The binder covered a largely hydrophobic surface on the F subunit of a vacuolar H+-transporting two-sector ATPase from Methanomicrobiales, made up of a short helix, nearby strands and their connecting loops. It was a 92-residue helical minibinder.

Target sequence: MKVVLLGPQRMVMGFLLGGIHEGYVCEDTEESKKRLEECLVEPDIGIILISQSVADLIPDRVYAARTSPRMIPVVSVIPDEMRRPDTCGV

Starting binder sequence: SSWAKEIIKMIFDNHKNNKEKKKEIVKKFFGEDEIDEETAEEIAEEIIEEQEEIFKEYMEMADEEEDPVELIIKLLSENAGVADKIIEEYQN

Modelled complex:
């Protein structure tokens, strides 16, 4: 069973270092739709994590996936809190 | 509980068997020519060592956890945060 993430590049790279099996950088609506649909039909994927920024691009598809009567895969939306800008100060 | 423990174990096995993958990801954080192979390997090894203690902690919590997905999200978030901290130390 695999855990995967759909999200922005920095977040995906960080989670890959954290041990997730696969991560997909999604930058636009069509790419995000395609990646989510591919993950939903993959039998080895048990958990699909989606960043809030990606979920905002495809809210109807995420809602449909999360409300599906299927028990697996579990689809969960997580915040984009991995952003670490340099401190600008004042 | 046993489902959470199995998933965390699979993540841990993926984690410890993927030093080369982590080294390549570290190189992407720095850019193609900013870091040599030995330094990237040192960073990847440091990340793996620091994350191992986090994995042990979450393996123990897995027996008691009712919501395995939330536990896994927290584990992955902590591991990503540790990796980001270590990389930042080398970038500064």
């Amino acid at each position: 069973m695999k855990v995967v993430l759909l999200g922005p590049q920095r977040m995906v790279m960080g989670f890959l270092l954290g041990g997730i099996h696969e991560g997909y950088v999604c930058e636009d609506t069509e790419e995000s739709k395609k990646r989510l649909e591919e993950c939903l039909v993959e039998p080895d994927i048990g958990i699909i994590l989606i960043s809030q920024s990606v979920a905002d691009l495809i809210p109807d598809r995420v809602y449909a996936a999360r409300t599906s009567p299927r028990m697996i895969p579990v689809v969960s939306v997580i915040p984009d809190e991995m952003r670490r800008p340099d401190t600008c100060g004042v | 509980s046993s489902w959470a423990k199995e998933i965390i174990k699979m993540i841990f096995d993926n984690h410890k068997n993927n030093k080369e993958k982590k080294k390549e990801i570290v190189k992407k954080f720095f850019g193609e020519d900013e870091i040599d192979e030995e330094t990237a390997e040192e960073i990847a090894e440091e990340i793996i060592e620091e994350q191992e203690e986090i994995f042990k902690e979450y393996m123990e919590m897995a027996d008691e956890e009712e919501d395995p997905v939330e536990l896994i999200i927290k584990l992955l978030s902590e591991n990503a945060g540790v990796a980001d901290k270590i990389i930042e130390e080398y970038q500064n």

All structures and binding outcomes were computed, and none was checked by experiment. A script chose the replacements, always in the binder, and each mutant was built from and compared with the best design so far.

## Mutant 1

Carrying Lys21Leu + Lys28Leu + Phe55His + Ala80Leu, the binder was predicted to bind worse than the starting design. Leu21 could not keep lysine's hydrogen bond to the backbone of target His21, and His55 lost a faint contact with target Gly18. Leu28 packed against target Met13, while Leu80 kept alanine's partners, target Gly14 and Phe15. These small shifts did not clearly explain the decline.

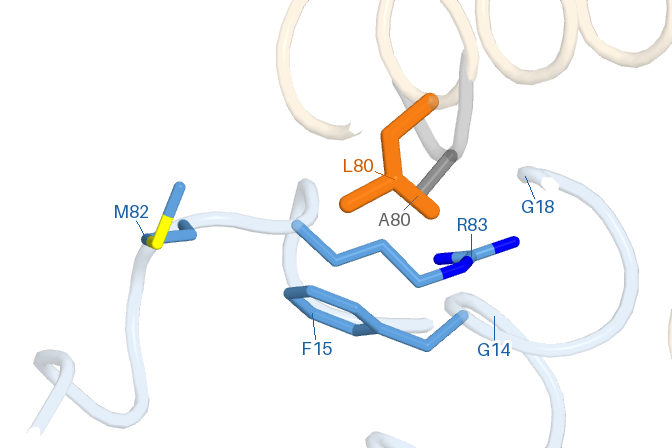
Ala80Leu near target Gly14 and Phe15, with the old side chain in gray, the new one in orange and target residues in blue. The close-ups each come from a single predicted structure, whose polar contacts are dashed; the text follows the consensus of the predictions, so the two can differ.

## Mutant 2

The Phe29Met + Leu76Val + Ala83Leu + Ile87Leu mutant was expected to bind less avidly. Phe29, in the first helix, had rested on target Arg10, Met13 and Leu17, whereas methionine only grazed the target helix. Val76 and Leu83 kept their partners, but Leu87 and binder Lys21 lost theirs. Looser packing along the target helix may have contributed.

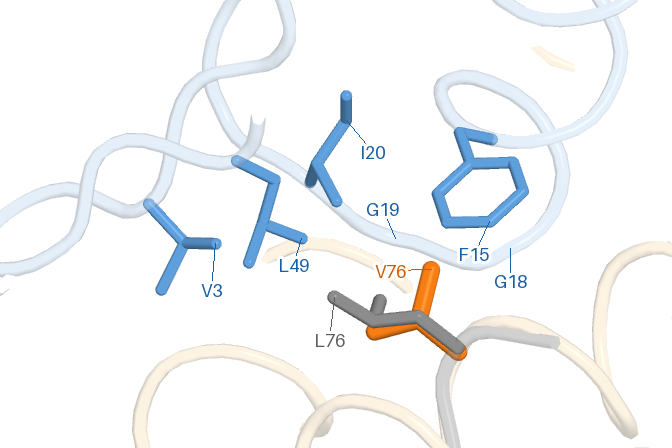
Leu76Val with target Phe15, Gly18 and Ile20.

## Mutant 3

For Asn14Ser + Phe29Leu + Ile73Lys + Asp84Ala, predicted binding was essentially unaffected. Ser14 lost asparagine's hydrogen bonds to the target backbone at Gly19 and Ile20, Leu29 reached only target Met13, and Ala84 gave up a salt bridge to target Arg10. Lys73 still packed on target Leu49 and Ile78 and added hydrogen bonds to target Ser76 and Val77, perhaps offsetting those losses.

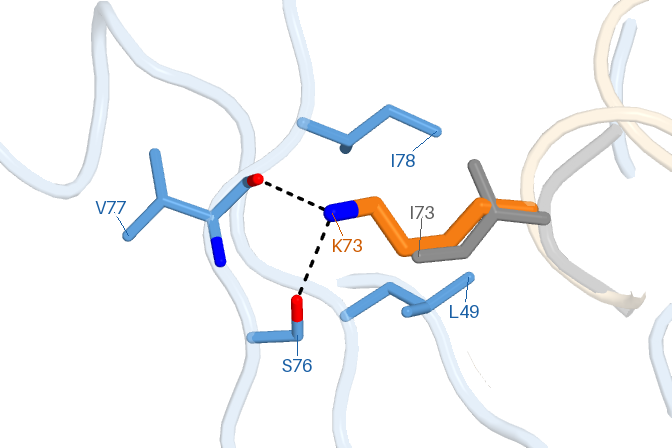
Ile73Lys with target Leu49, Ser76, Val77 and Ile78.

## Mutant 4

Leu76Tyr + Asn79Gly + Ala80Thr + Glu88Asp gave what was probably a far worse binder, by prediction. In the third helix, Tyr76 spread beyond leucine's partners, target Phe15 and Ile20, but binder Ile11, Phe29 and Ile73 each lost a contact, suggesting that the ring crowded the interface. Gly79 lost a hydrogen bond to target Gly18, and Thr80 traded packing on target Phe15 for a bond to the Gly14 backbone. Position 88 made no steady contact either way.

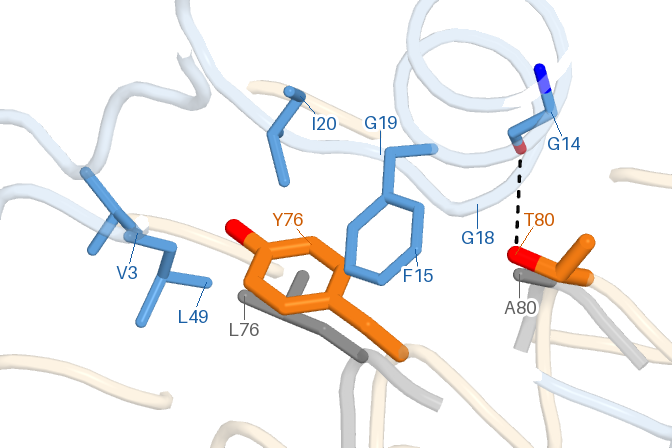
Leu76Tyr and Ala80Thr with target Gly14, Phe15 and Ile20.

## Mutant 5

With Lys28Arg + Phe29His + Ser77Asn + Ala83Glu included, the binder was predicted to underperform the best design so far by a wide margin. His29 lost all of phenylalanine's packing, and Glu83 brought a charge against hydrophobic target Leu17, although it hydrogen-bonded to target Gly18. Added polarity on this nonpolar patch was a plausible cause. Arg28 changed little, and Asn77 packed on target Met82.

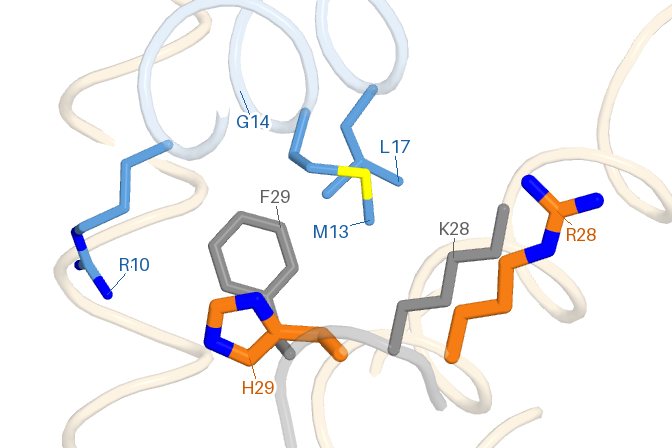
Phe29His and Lys28Arg with target Arg10, Met13 and Leu17.

## Mutant 6

Carrying Ile7Val + Met10Glu + Lys22His + Lys28Glu, the binder was predicted to bind much as before. The shorter Val7 kept target Met1 but lost target Ile47, Glu10 loosened from Met1, and Glu28 packed on target Met13. His22 and binder Asn14 lost their hydrogen bonds to the target backbone, but binder His15 gained one at Leu17, possibly compensating.

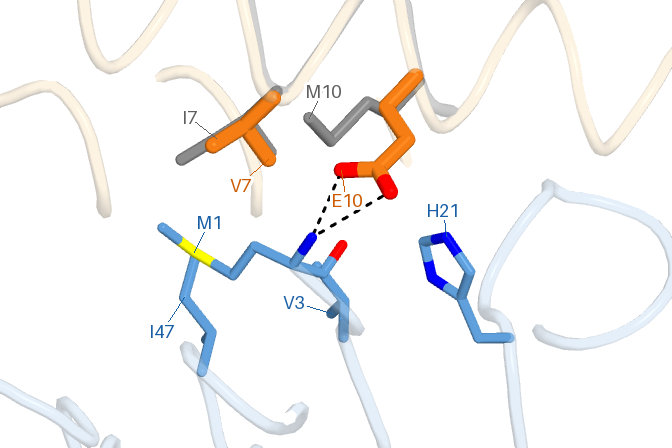
Ile7Val and Met10Glu with target Met1, His21 and Ile47.

## Mutant 7

The Ile11Val + Ile72Met + Ile73Thr + Asn79Tyr mutant was expected to bind less avidly. Val11 no longer reached target Val3 or Gly19, Thr73 lost target Leu49, and Tyr79 dropped the hydrogen bond to target Gly18. New packing of Met72 on target Val3 and Ile47 apparently did not make up for shortening two side chains over the strands.

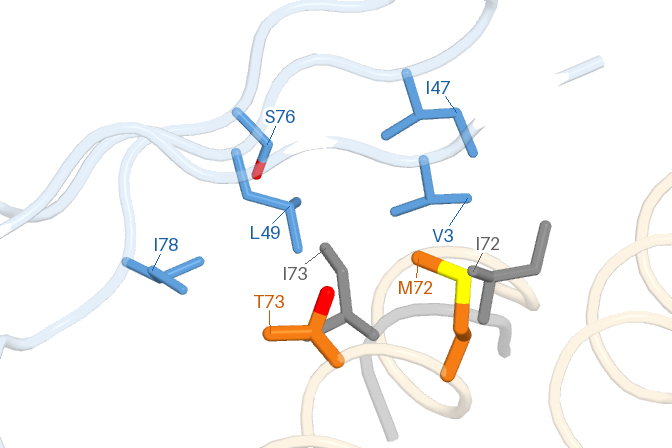
Ile73Thr and Ile72Met with target Val3, Ile47, Leu49 and Ile78.

## Mutant 8

The computed result of Lys21Arg + Lys28Arg + Phe29Met + Ile47Leu was little change in binding. Arg21 kept its bond to target His21 and added a salt bridge to target Glu22. Met29 now held target Met13 and Leu17, with Arg28 also packing on the former and binder Leu47 on the latter. Methionine at 29 was thus tolerable when this patch stayed covered.

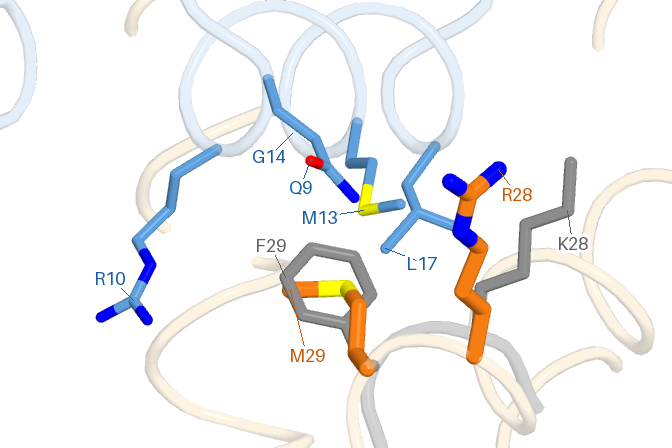
Phe29Met and Lys28Arg with target Arg10, Met13 and Leu17.

## Mutant 9

Ile7Val + Met10Glu + His15Gln + Lys28Glu was modelled as a probably neutral change. Val7 and Glu10 again made less contact around target Met1 and Ile47, suggesting a forgiving edge of the site. Gln15 only brushed target Leu17 and Gly18, and Glu28 brushed target Met13. Binder Lys21 lost its hydrogen bond without evident cost.

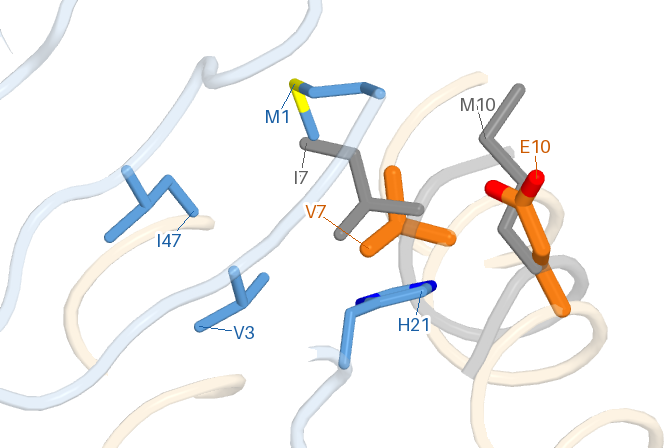
Ile7Val and Met10Glu beside target Met1, Val3 and Ile47.

## Mutant 10

With Ile11Val + Lys22Gln + Phe29Leu + Ala83Asn present, the binder was expected to fall short of the best design so far. Val11 lost target Val3, Leu29 kept only target Met13, and binder Ala80 slipped off target Gly14. Gln22 preserved lysine's contacts, while Asn83 set a polar amide against target Leu17. Since Leu29 had been tolerated in mutant 3, positions 11 and 83 were likelier causes.

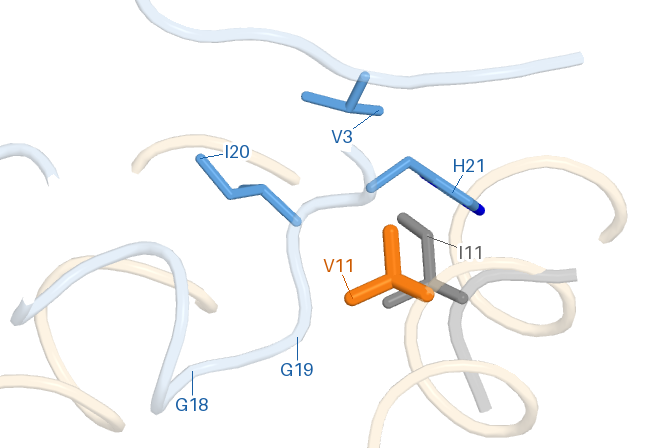
Ile11Val with target Val3 and Gly19.

## Mutant 11

Carrying Phe55Leu + Val69Glu + Leu76Ala + Ala83Leu, the binder was predicted to bind far worse. It could not be placed reliably on the target, so no new contacts could be read. Glu69 introduced a charge where valine had met target Val74, and Ala76 removed most of a side chain that had covered target Phe15 and Ile20. Either could have undermined the third helix's hold.

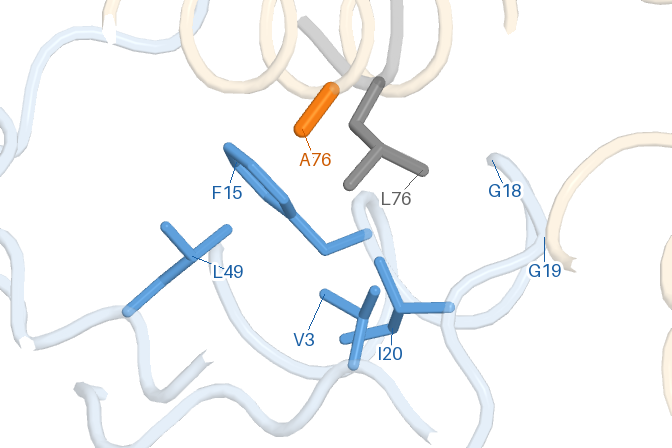
Leu76Ala with target Phe15 and Ile20.

## Mutant 12

The Trp3Phe + Ile7Val + Lys22Phe + Lys56Glu mutant was expected to bind about as well as the best design so far. Phe3 lost tryptophan's contacts with target Met1 and Ile47, and Val7 kept only Met1, again suggesting a tolerant edge. Phe22 packed on target Leu17 without lysine's hydrogen bond, and position 56 stayed off the interface.

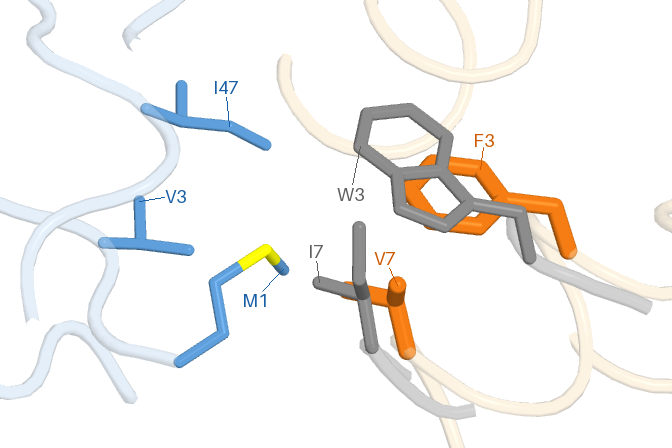
Ile7Val and Trp3Phe with target Met1, Val3 and Ile47.

## Mutant 13

For Trp3Phe + His15Gln + Lys22Asn + Ile47Val, the prediction was improved binding, and all four replacements were carried forward. Where histidine had made no steady contact, Gln15 hydrogen-bonded to the backbone of target Leu17 and packed on target Gly18 and Gly19. Asn22 kept lysine's packing on Leu17 without its bond, Phe3 held only target Met1, and Val47 remained marginal. Binder Val26 and Ser77 also gained contacts. Gln15 may have helped, but it had brought no gain in mutant 9, so its neighbors probably mattered.

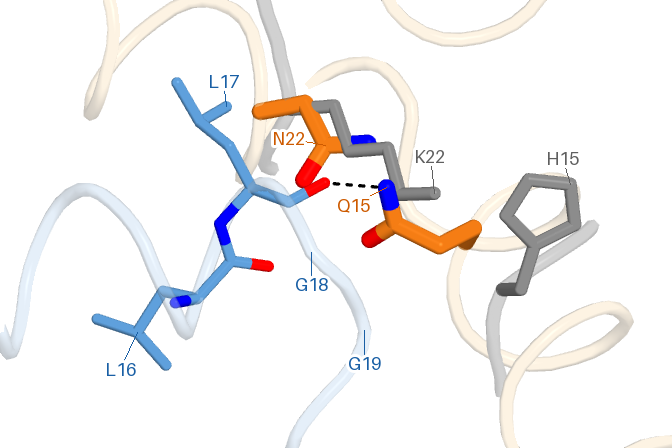
His15Gln and Lys22Asn with target Leu17, Gly18 and Gly19.

## Mutant 14

Met10Asp + Ser77Tyr + Glu78Lys + Asp84Leu gave what was probably a better binder, by prediction, and these replacements were also kept. Tyr77 exchanged serine's contacts with target Arg83 for packing on target Phe15, Ile78 and Met82 and a hydrogen bond to the Pro79 backbone. Asp10 swapped packing on target Met1 for a bond to its backbone. Leu84 retained target Met82 but lost salt bridges to target Arg10 and Arg84, and Lys78 made no steady contact. Tyrosine's coverage of a hydrophobic patch was the likeliest benefit, though it was not tested alone.

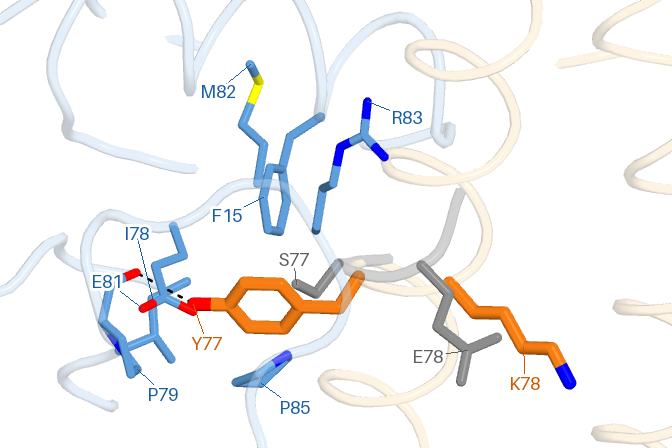
Ser77Tyr and Glu78Lys with target Phe15, Ile78, Pro79, Met82 and Arg83.

## Mutant 15

With Ile11Leu + Lys21Glu + Tyr77Met + Leu84Glu included, the binder was predicted to underperform the best design so far. Met77 lost target Ile78, Met82 and the hydrogen bond to Pro79, consistent with a role for tyrosine's ring and hydroxyl. Glu84 also left target Met82, Leu11 shifted from target Gly19 to Val3 and His21, and Glu21 made no steady contact.

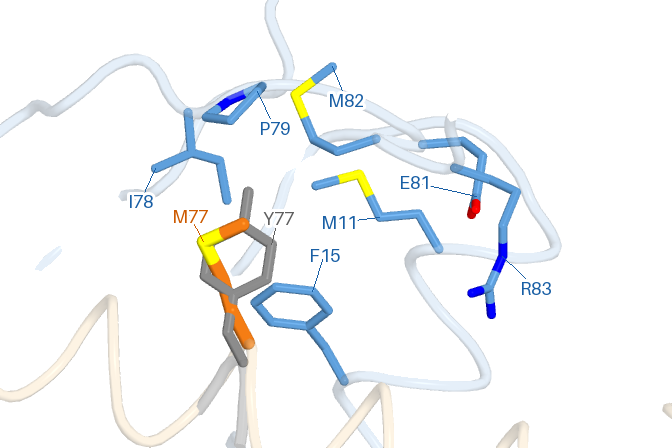
Tyr77Met with target Phe15, Ile78, Pro79 and Met82.

## Mutant 16

Carrying Asn14Gln + Leu84Phe + Lys85Arg + Glu88Asn, the binder was predicted to bind like the best design so far. Gln14 kept its bond to target Gly19 but lost that to Ile20. Phe84 added packing on target Arg10 and Gly14, Asn88 lost a salt bridge to target Arg83, and position 85 stayed clear. Gains and losses may have cancelled.

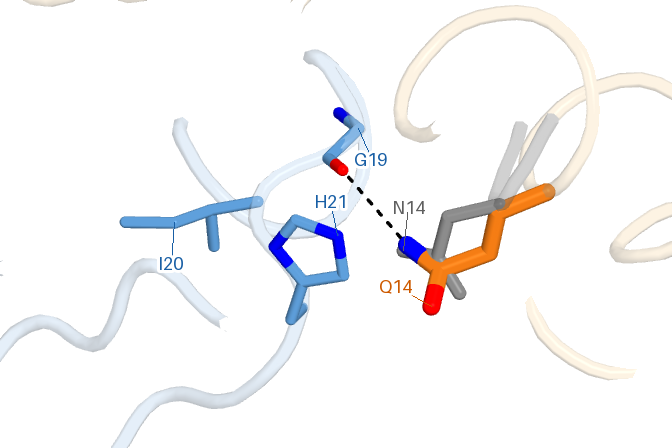
Asn14Gln with target Gly19, Ile20 and His21.

## Final design and target preferences

The best design overall was mutant 14, carrying Trp3Phe + Met10Asp + His15Gln + Lys22Asn + Ile47Val + Ser77Tyr + Glu78Lys + Asp84Leu. It was predicted to bind far better than the starting design, with a confidently modelled interface.

Final binder sequence: SSFAKEIIKDIFDNQKNNKEKNKEIVKKFFGEDEIDEETAEEIAEEVIEEQEEIFKEYMEMADEEEDPVELIIKLLYKNAGVALKIIEEYQN

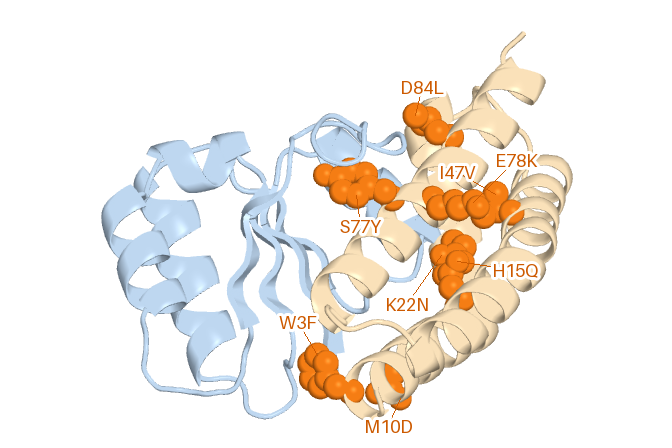
The final complex, with the target in pale blue, the binder in pale orange and side chains that differ from the start as orange spheres.

Because replacements came in groups, preferences at single positions remained inferences. The predictions favored closely fitted hydrophobic side chains over target Met13, Phe15, Leu17, Ile20 and the adjoining strands: binder Ile11, Ile25, Phe29, Val69 and Leu76, with small alanines at 80 and 83. Position 73 suited a side chain long enough to reach target Leu49, and tyrosine suited 77, against target Phe15, Ile78 and Met82. Amides at binder 14, 15, 51 and 79 bonded to the target backbone from Leu17 to Ile20, although the bonds from 14 could be lost. Binder positions 3, 7, 10, 22, 28 and 84 tolerated change, and salt bridges appeared dispensable.

The predictions argued against replacing binder Ile11, Leu76, Asn79, Ala80 or Ala83, since every mutant that did so fared worse. They also disfavored histidine at 29, a charge at 69 and methionine in place of Tyr77.